Interviewer: Which surface of the target does this binder cover?

Designer: It covers a mostly helical stretch near the N-terminus of a DUF721 domain-containing protein from the Parcubacteria group, where nonpolar side chains lie among charged and polar ones. The structures and binding changes described here all come from computer modelling, and none is measured.

Interviewer: The target sequence is: MAMKSLGEILKKQMKQQAPGWKHVEASLVVEKTNDVLLEFFGVESKRFAQAVYFKERTISITCLSSVMAQEIKLNEKKIITAINNKLGGQTVEKVRYLA

The 94-residue minibinder starts as: SVTVEEIVDDIVDNQGIDEDGKIKNLKVSYEKDGKKESVTLPDVSLKSLIPAFEGIVEESKSVSLKADKKNNIQTITFTYEDGSEFILELEFAN

Computed backbone of the complex, before any changes:
């Protein structure tokens, strides 16, 4: 049996009417973004980049080195695609880079 | 008046885990006017969910906690002013 995606699970009505959902969604996006960073850059990435919050279709990532920030920027589309694949929909649109 | 700290402590104590523990299946439900919708999300860390608890507690009228230790399920029910309910069912391994 194929695993159901987050997109198949999330109905438009639930997103619009469930006041708690935005908080759960934000937590999931942060967690899945950190998972993707680990997959792309390895365990060393935890010291130099960390997703910190999600708001208005934008995931904010704190970057402690300019090299890591540039690596993420070079792969930004692939990273957004990977995050959205884990979420099962087009949840993340942009990345915001924080110092 | 249940706090986020009480929610986390209840889960930690009932499941014998720490905050780094993983939720095998998180079932998220919303019930309003007799209509209930649910989604199940696998592999969610308890620690990552704490900010969500903070936001939901702040918006809710009341919070109730229920433990089903036999099935390793912790249930948090948030009730809003209009009587609707947001329900988190945390299923743990073991």
């Amino acid at each position: 049996m194929a695993m159901k995606s987050l997109g198949e699970i999330l109905k438009k009505q639930m997103k619009q009417q469930a006041p708690g959902w935005k908080h759960v969604e934000a937590s999931l996006v942060v967690e899945k973004t950190n998972d993707v960073l680990l997959e792309f850059f390895g365990v060393e990435s935890k010291r130099f980049a960390q997703a910190v919050y999600f708001k208005e279709r934008t995931i904010s990532i704190t970057c402690l080195s300019s090299v890591m920030a540039q690596e993420i920027k070079l792969n930004e589309k692939k990273i957004i695609t990977a995050i959205n694949n884990k979420l099962g929909g087009q949840t993340v649109e942009k990345v915001r880079y924080l110092a | 008046s249940v706090t986020v700290e009480e929610i986390v402590d209840d889960i930690v104590d009932n499941q014998g885990i720490d905050e780094d523990g993983k939720i095998k299946n998180l079932k998220v439900s919303y019930e309003k006017d007799g209509k209930k919708e649910s989604v199940t999300l696998p592999d969610v860390s308890l620690k990552s969910l704490i900010p969500a608890f903070e936001g939901i507690v702040e918006e809710s009228k009341s919070v109730s906690l229920k433990a089903d230790k036999k099935n390793n399920i912790q249930t948090i029910t948030f009730t809003y002013e209009d009587g609707s309910e947001f329900i988190l069912e945390l299923e743990f391994a073991n």

Each mutant is compared with the parent sequence, the best design so far. What does the binder substitution F86I do?

Designer: F86, on strand 5, lies against target A18, G20, W21 and V24. With isoleucine, predicted affinity is lower. Only the G20 contact survives, and binder V39 and L41 lose touch with target I9 and L6. The smaller, branched side chain probably cannot span the patch that the ring covers.

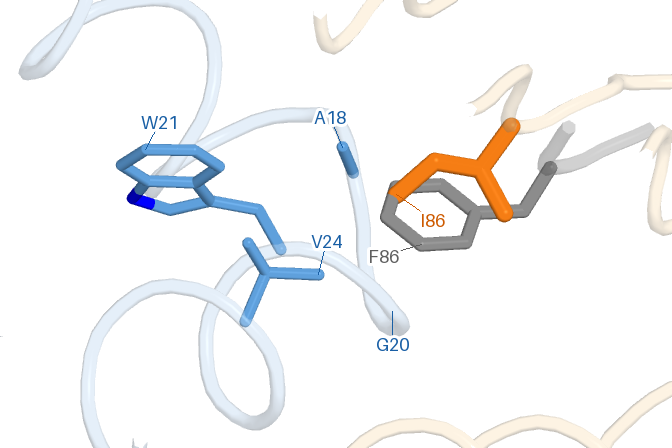
Close-up of F86I, with the old side chain gray, the new one orange, and target A18, G20, W21 and V24 blue. Throughout, dashed lines are the polar contacts of just the one model drawn; the text goes by what most predictions agree on, which may be fewer bonds.

Interviewer: What about V28F?

Designer: V28, on strand 1, touches target W21. Predicted binding is weaker in this mutant. Phenylalanine keeps that contact and reaches target V24, so the contacts alone don't explain the loss, though the ring may crowd the site.

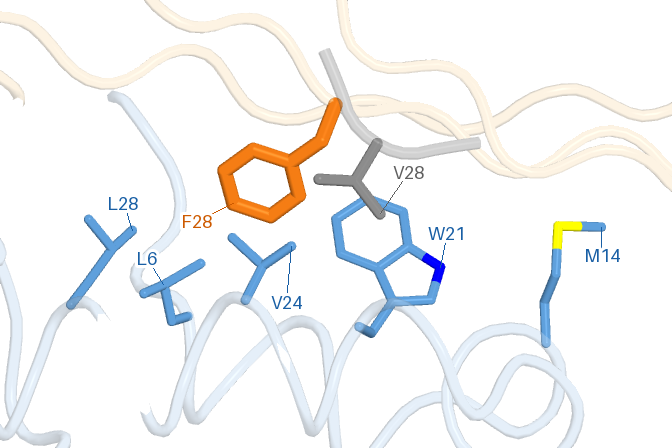
V28F beside target L6, M14, W21, V24 and L28.

Interviewer: And L26F, on the same strand?

Designer: L26 only grazes target V24. Predicted affinity is about the same, so the leucine stays. The ring rests against V24, and binder A52 gains a backbone hydrogen bond to target S27, without evident benefit.

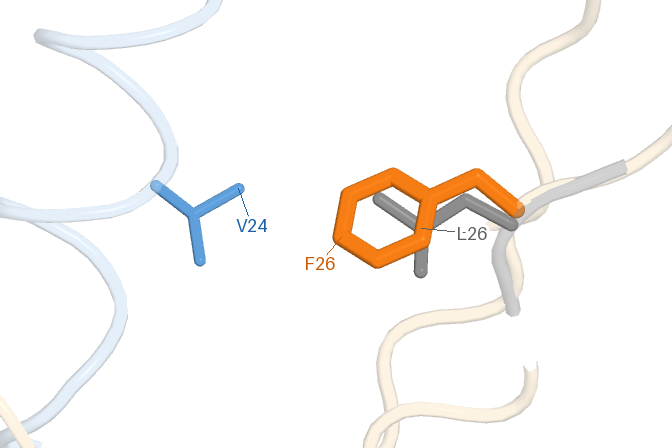
L26F beside target V24.

Interviewer: How does S48L fare?

Designer: S48, in helix 2, has a backbone hydrogen bond with target S27 and sits against target E31. Predicted affinity decreases sharply. Leucine retains both contacts, so they don't account for the drop. Perhaps a bulky nonpolar group fits poorly beside the charged glutamate.

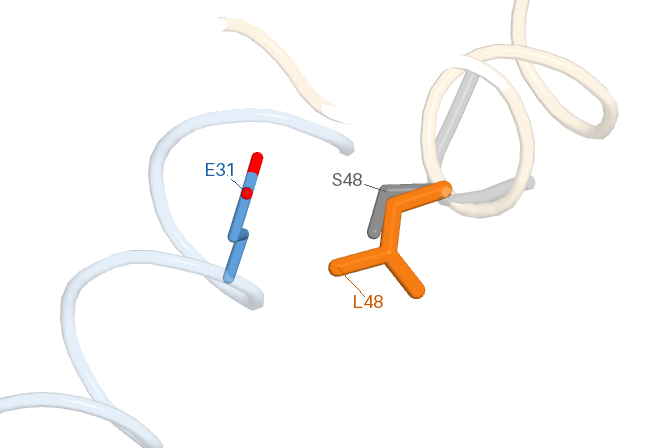
S48L next to target E31.

Interviewer: What happens with A52Y?

Designer: A52, a turn further along that helix, touches target H23. Predicted binding is weaker. Tyrosine reaches target H23, A26, S27, V30 and Y53 and hydrogen bonds to the backbone of target F54. However, binder S48 loses its contacts, and binder L41 leaves target L6. Making room for the ring seems to disturb the neighbouring interface.

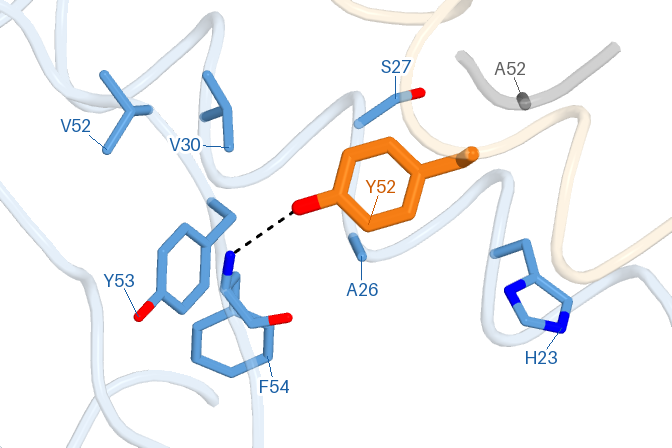
A52Y among target H23, A26, S27, V30, Y53 and F54.

Interviewer: And E59T?

Designer: E59, also in helix 2, forms a salt bridge with target K22, and both touches and hydrogen bonds to target H23. Predicted affinity decreases. Threonine makes no lasting contact with the target, probably because it is shorter and uncharged.

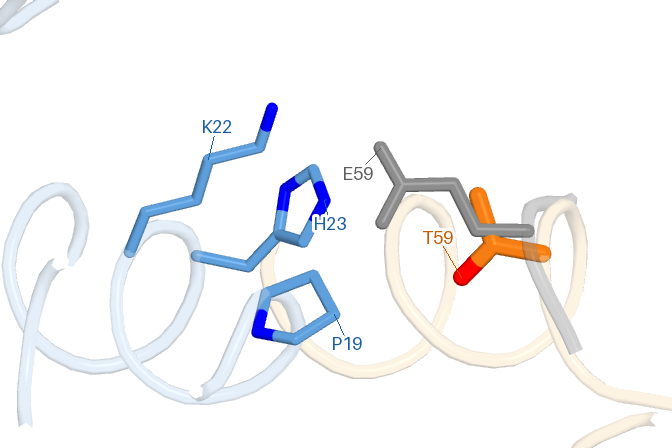
E59T with target P19, K22 and H23.

Interviewer: What does A52R do?

Designer: It replaces the same alanine that touches target H23, and predicted binding is far weaker. The mutant cannot be placed reliably on the target, so there are no new contacts to interpret. Taken with the tyrosine result, this suggests that position 52 has little room.

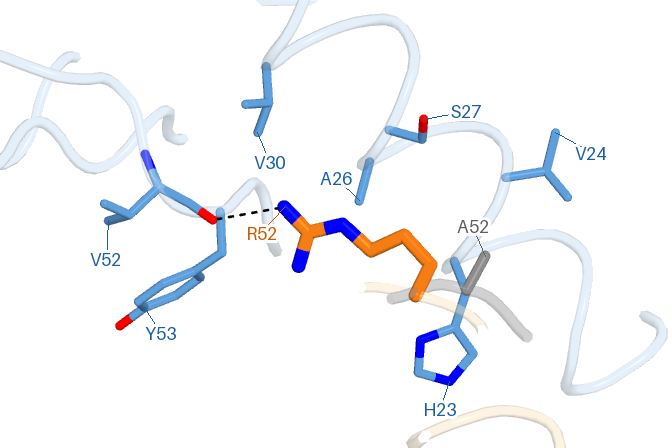
A52R with target H23, V24, A26, S27, V30, V52 and Y53.

Interviewer: How about L41F?

Designer: L41, on strand 2, contacts target L6, W21 and L28. Predicted affinity increases, and L41F joins the parent sequence. The ring keeps W21 and L28 but not L6, and binder V39 loses target I9. Binder P42 gains a backbone hydrogen bond to target K32, while binder D43 comes near the like-charged target D35. The broader side chain may fit the tryptophan and leucine better and settle the strand against the target helix.

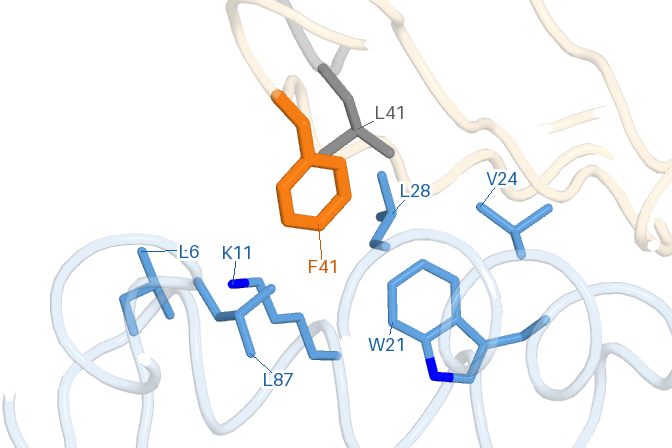
L41F among target L6, K11, W21, V24, L28 and L87.

Interviewer: What does A67S do in that background?

Designer: A67, on strand 3, has no persistent contact with the target. Predicted binding is essentially unchanged, and the substitution is not kept. Serine makes no lasting contact either, which probably explains the result.

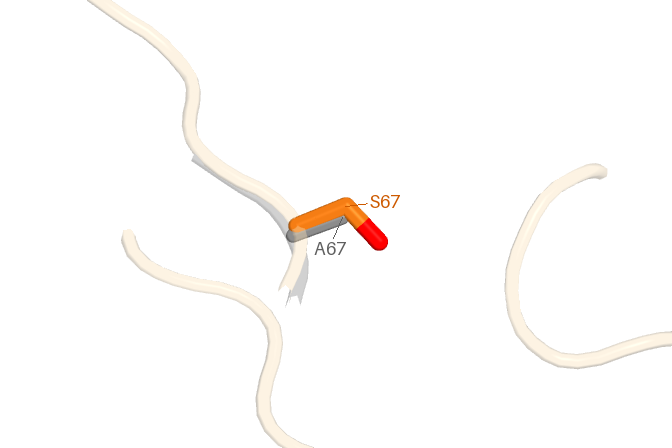
A67S, with no target residue near enough to show.

Interviewer: And E37N?

Designer: In the current parent sequence, E37 on strand 2 lies against target L10 and Q13. Predicted binding is stronger with asparagine, so E37N is carried forward with L41F. N37 hydrogen bonds to target Q17, binder V39 picks up target L10, and binder E59 shifts its packing from target H23 to P19. A short, neutral amide can both donate and accept hydrogen bonds, which plausibly suits the glutamine.

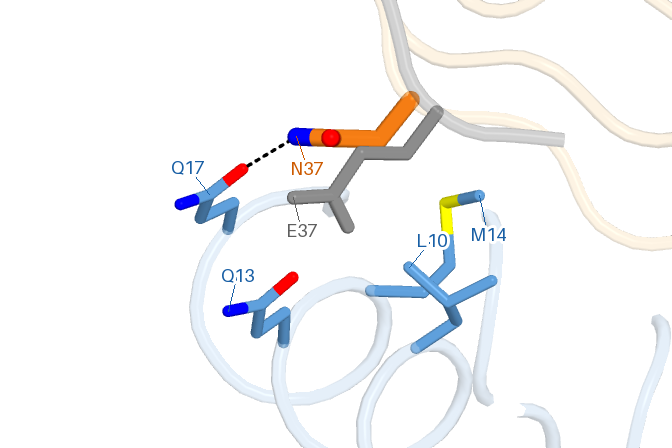
E37N beside target L10, Q13, M14 and Q17.

Interviewer: D13K reverses a charge. What follows?

Designer: D13 is in helix 1 and doesn't engage the target. Predicted affinity stays about level, and the parent sequence is retained. Lysine finds no partner on the target either, so this charge seems too remote to matter.

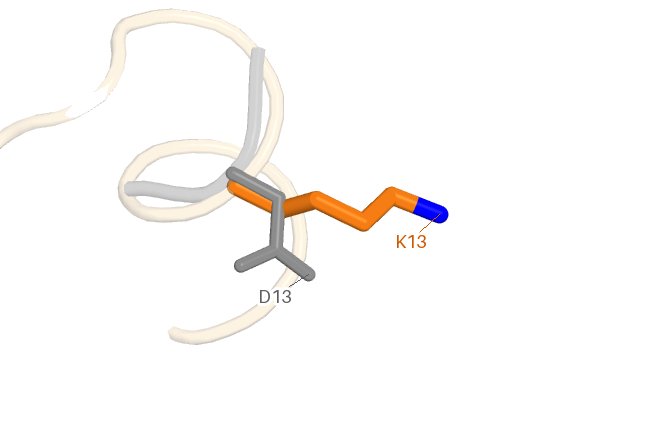
D13K, with no target residue within drawing range.

Interviewer: What about I11A, in the same helix?

Designer: I11 also lacks a stable target contact. Predicted binding is much the same, and the isoleucine stays. Alanine remains off the interface. Elsewhere, binder E59 regains its salt bridge with target K22 and moves its packing from target P19 to H23, and binder L88 meets target V24. These shifts apparently amount to little.

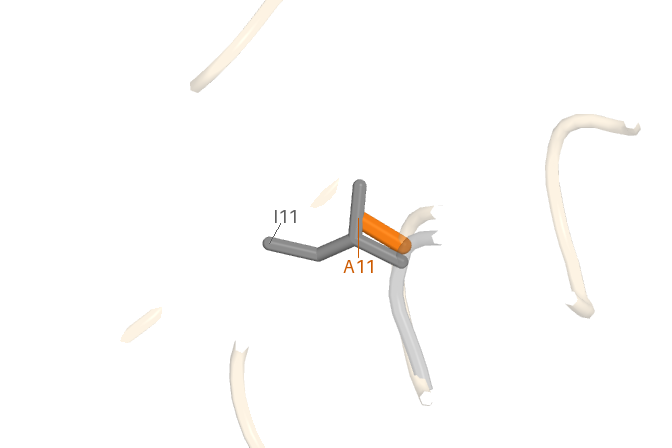
I11A, with no target residue close enough to appear.

Interviewer: How does V39F turn out?

Designer: V39, on strand 2, now nestles against target L10, K11 and W21. The mutant's predicted affinity is lower. Phenylalanine touches target K11 and M14, giving up L10 and W21. Binder N37 loses its hydrogen bond to target Q17, binder F41 loses its contact with target K11, and binder E59 trades target P19 for H23. The ring is probably too large to let its strand neighbours sit as before.

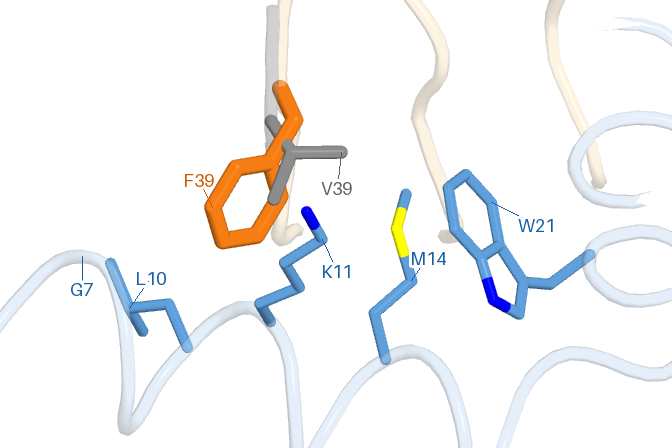
V39F among target G7, L10, K11, M14 and W21.

Interviewer: And D43N?

Designer: D43, on strand 2, has a backbone hydrogen bond with target K32 and lies near the negative charge of target D35. Predicted affinity is about unchanged, so the aspartate remains. Asparagine keeps the hydrogen bond and removes the like-charge pairing, which suggests that the repulsion costs little, perhaps because solvent screens it.

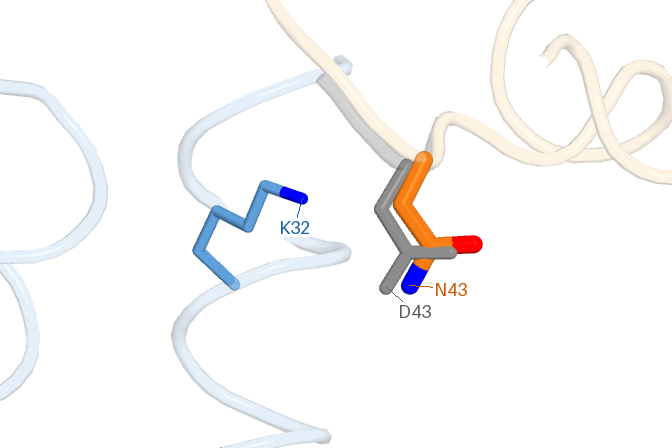
D43N next to target K32.

Interviewer: A67S comes up again, now with E37N present. What happens?

Designer: A67 still makes no regular contact with the target. Once more, predicted binding is about the same and the substitution is left out. Serine doesn't engage the target here either, consistent with a position outside the interface.

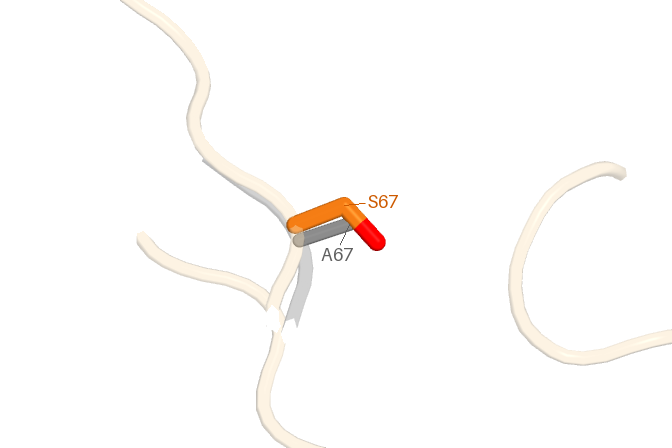
A67S again, with no target residue near enough to draw.

Interviewer: What does F86R do?

Designer: The strand 5 phenylalanine still covers target A18, G20, W21 and V24. Replacing it with arginine decreases predicted affinity. R86 touches W21 and hydrogen bonds to the backbone of target P19, but leaves the rest of the patch. Binder Y30 loses its packing against target Q17, binder N37 its hydrogen bond to that residue, and binder V39 its contact with target L10. New contacts from binder V28, A52 and E59 evidently don't compensate. As with isoleucine, the likely cost is losing a broad, flat, nonpolar face.

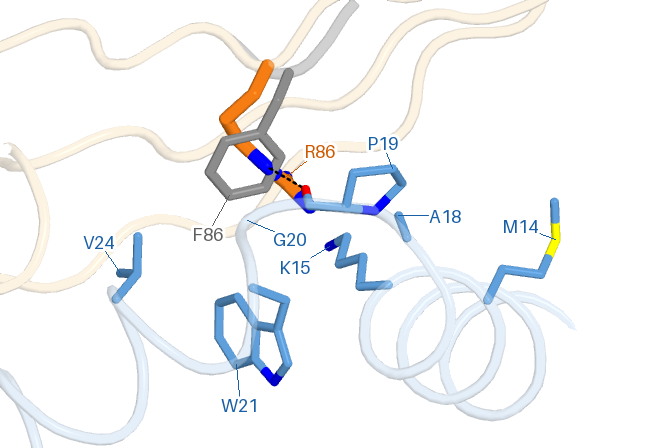
F86R with target A18, P19, G20, W21 and V24.

Interviewer: And A93E?

Designer: A93 lies in a loop near the binder's C-terminus, with no settled target contact. Predicted affinity is similar, and the alanine stays. Glutamate gains no contact, so the added charge probably has little to act on.

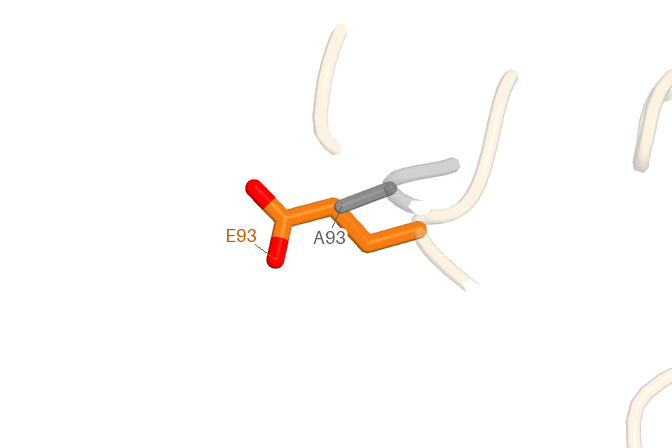
A93E, with no target residue close enough to include.

Interviewer: What about G55S?

Designer: G55, in helix 2, just brushes target H23. Predicted binding is effectively unchanged, so the substitution is not adopted. Serine rests against H23, and binder E59 moves its packing from target P19 to H23. There seems to be room for a small side chain, but little to gain from it.

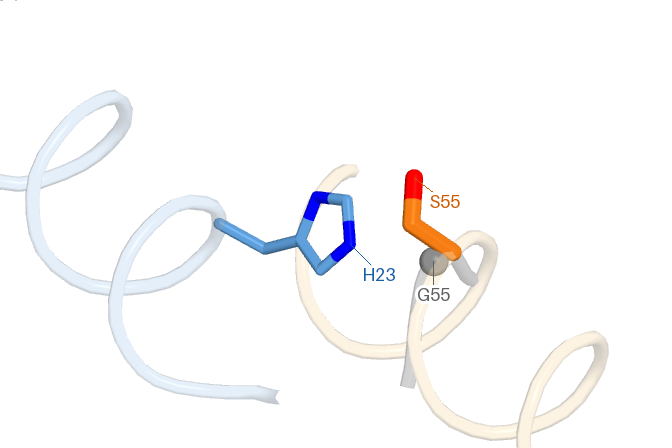
G55S beside target H23.

Interviewer: Which design is best overall?

Designer: The one carrying L41F and E37N. Its predicted affinity is far higher than the starting design's, and its interface is modelled with confidence. Its sequence is: SVTVEEIVDDIVDNQGIDEDGKIKNLKVSYEKDGKKNSVTFPDVSLKSLIPAFEGIVEESKSVSLKADKKNNIQTITFTYEDGSEFILELEFAN

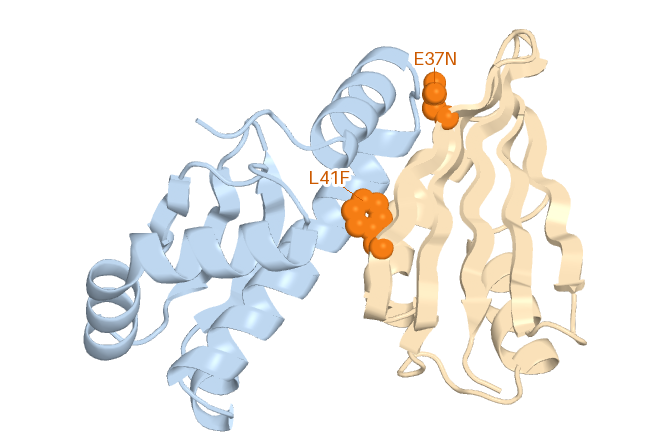
The whole final complex, with the target pale blue, the binder pale orange, and the side chains changed by E37N and L41F as orange spheres.

Interviewer: So what does this target want from a binder?

Designer: The predictions favor well-fitted nonpolar cover over target W21, V24 and L28. On the binder, that means phenylalanine at 41 and 86, but the smaller valine at 28 and 39. Around that patch they favor polar partners: asparagine at 37 for target Q17, and glutamate at 59, long enough to hydrogen bond to target H23. Where helix 2 meets the target, they favor small residues, serine at 48 and alanine at 52.

Other modelled contacts are untested by substitution. Binder Y30 and Y80 hydrogen bond to the target backbone at Q17 and G20, binder K22 and S45 engage target E31, and binder V44 touches target L28.

The predictions argue against bulk at binder positions 28, 39, 48 and 52, most strongly leucine at 48 and arginine at 52, and against giving up the ring at 86 or the glutamate at 59. The substitutions away from the interface do little for predicted affinity. Within it, added contacts are not enough, and a larger side chain appears to help only where its neighbours can accommodate it.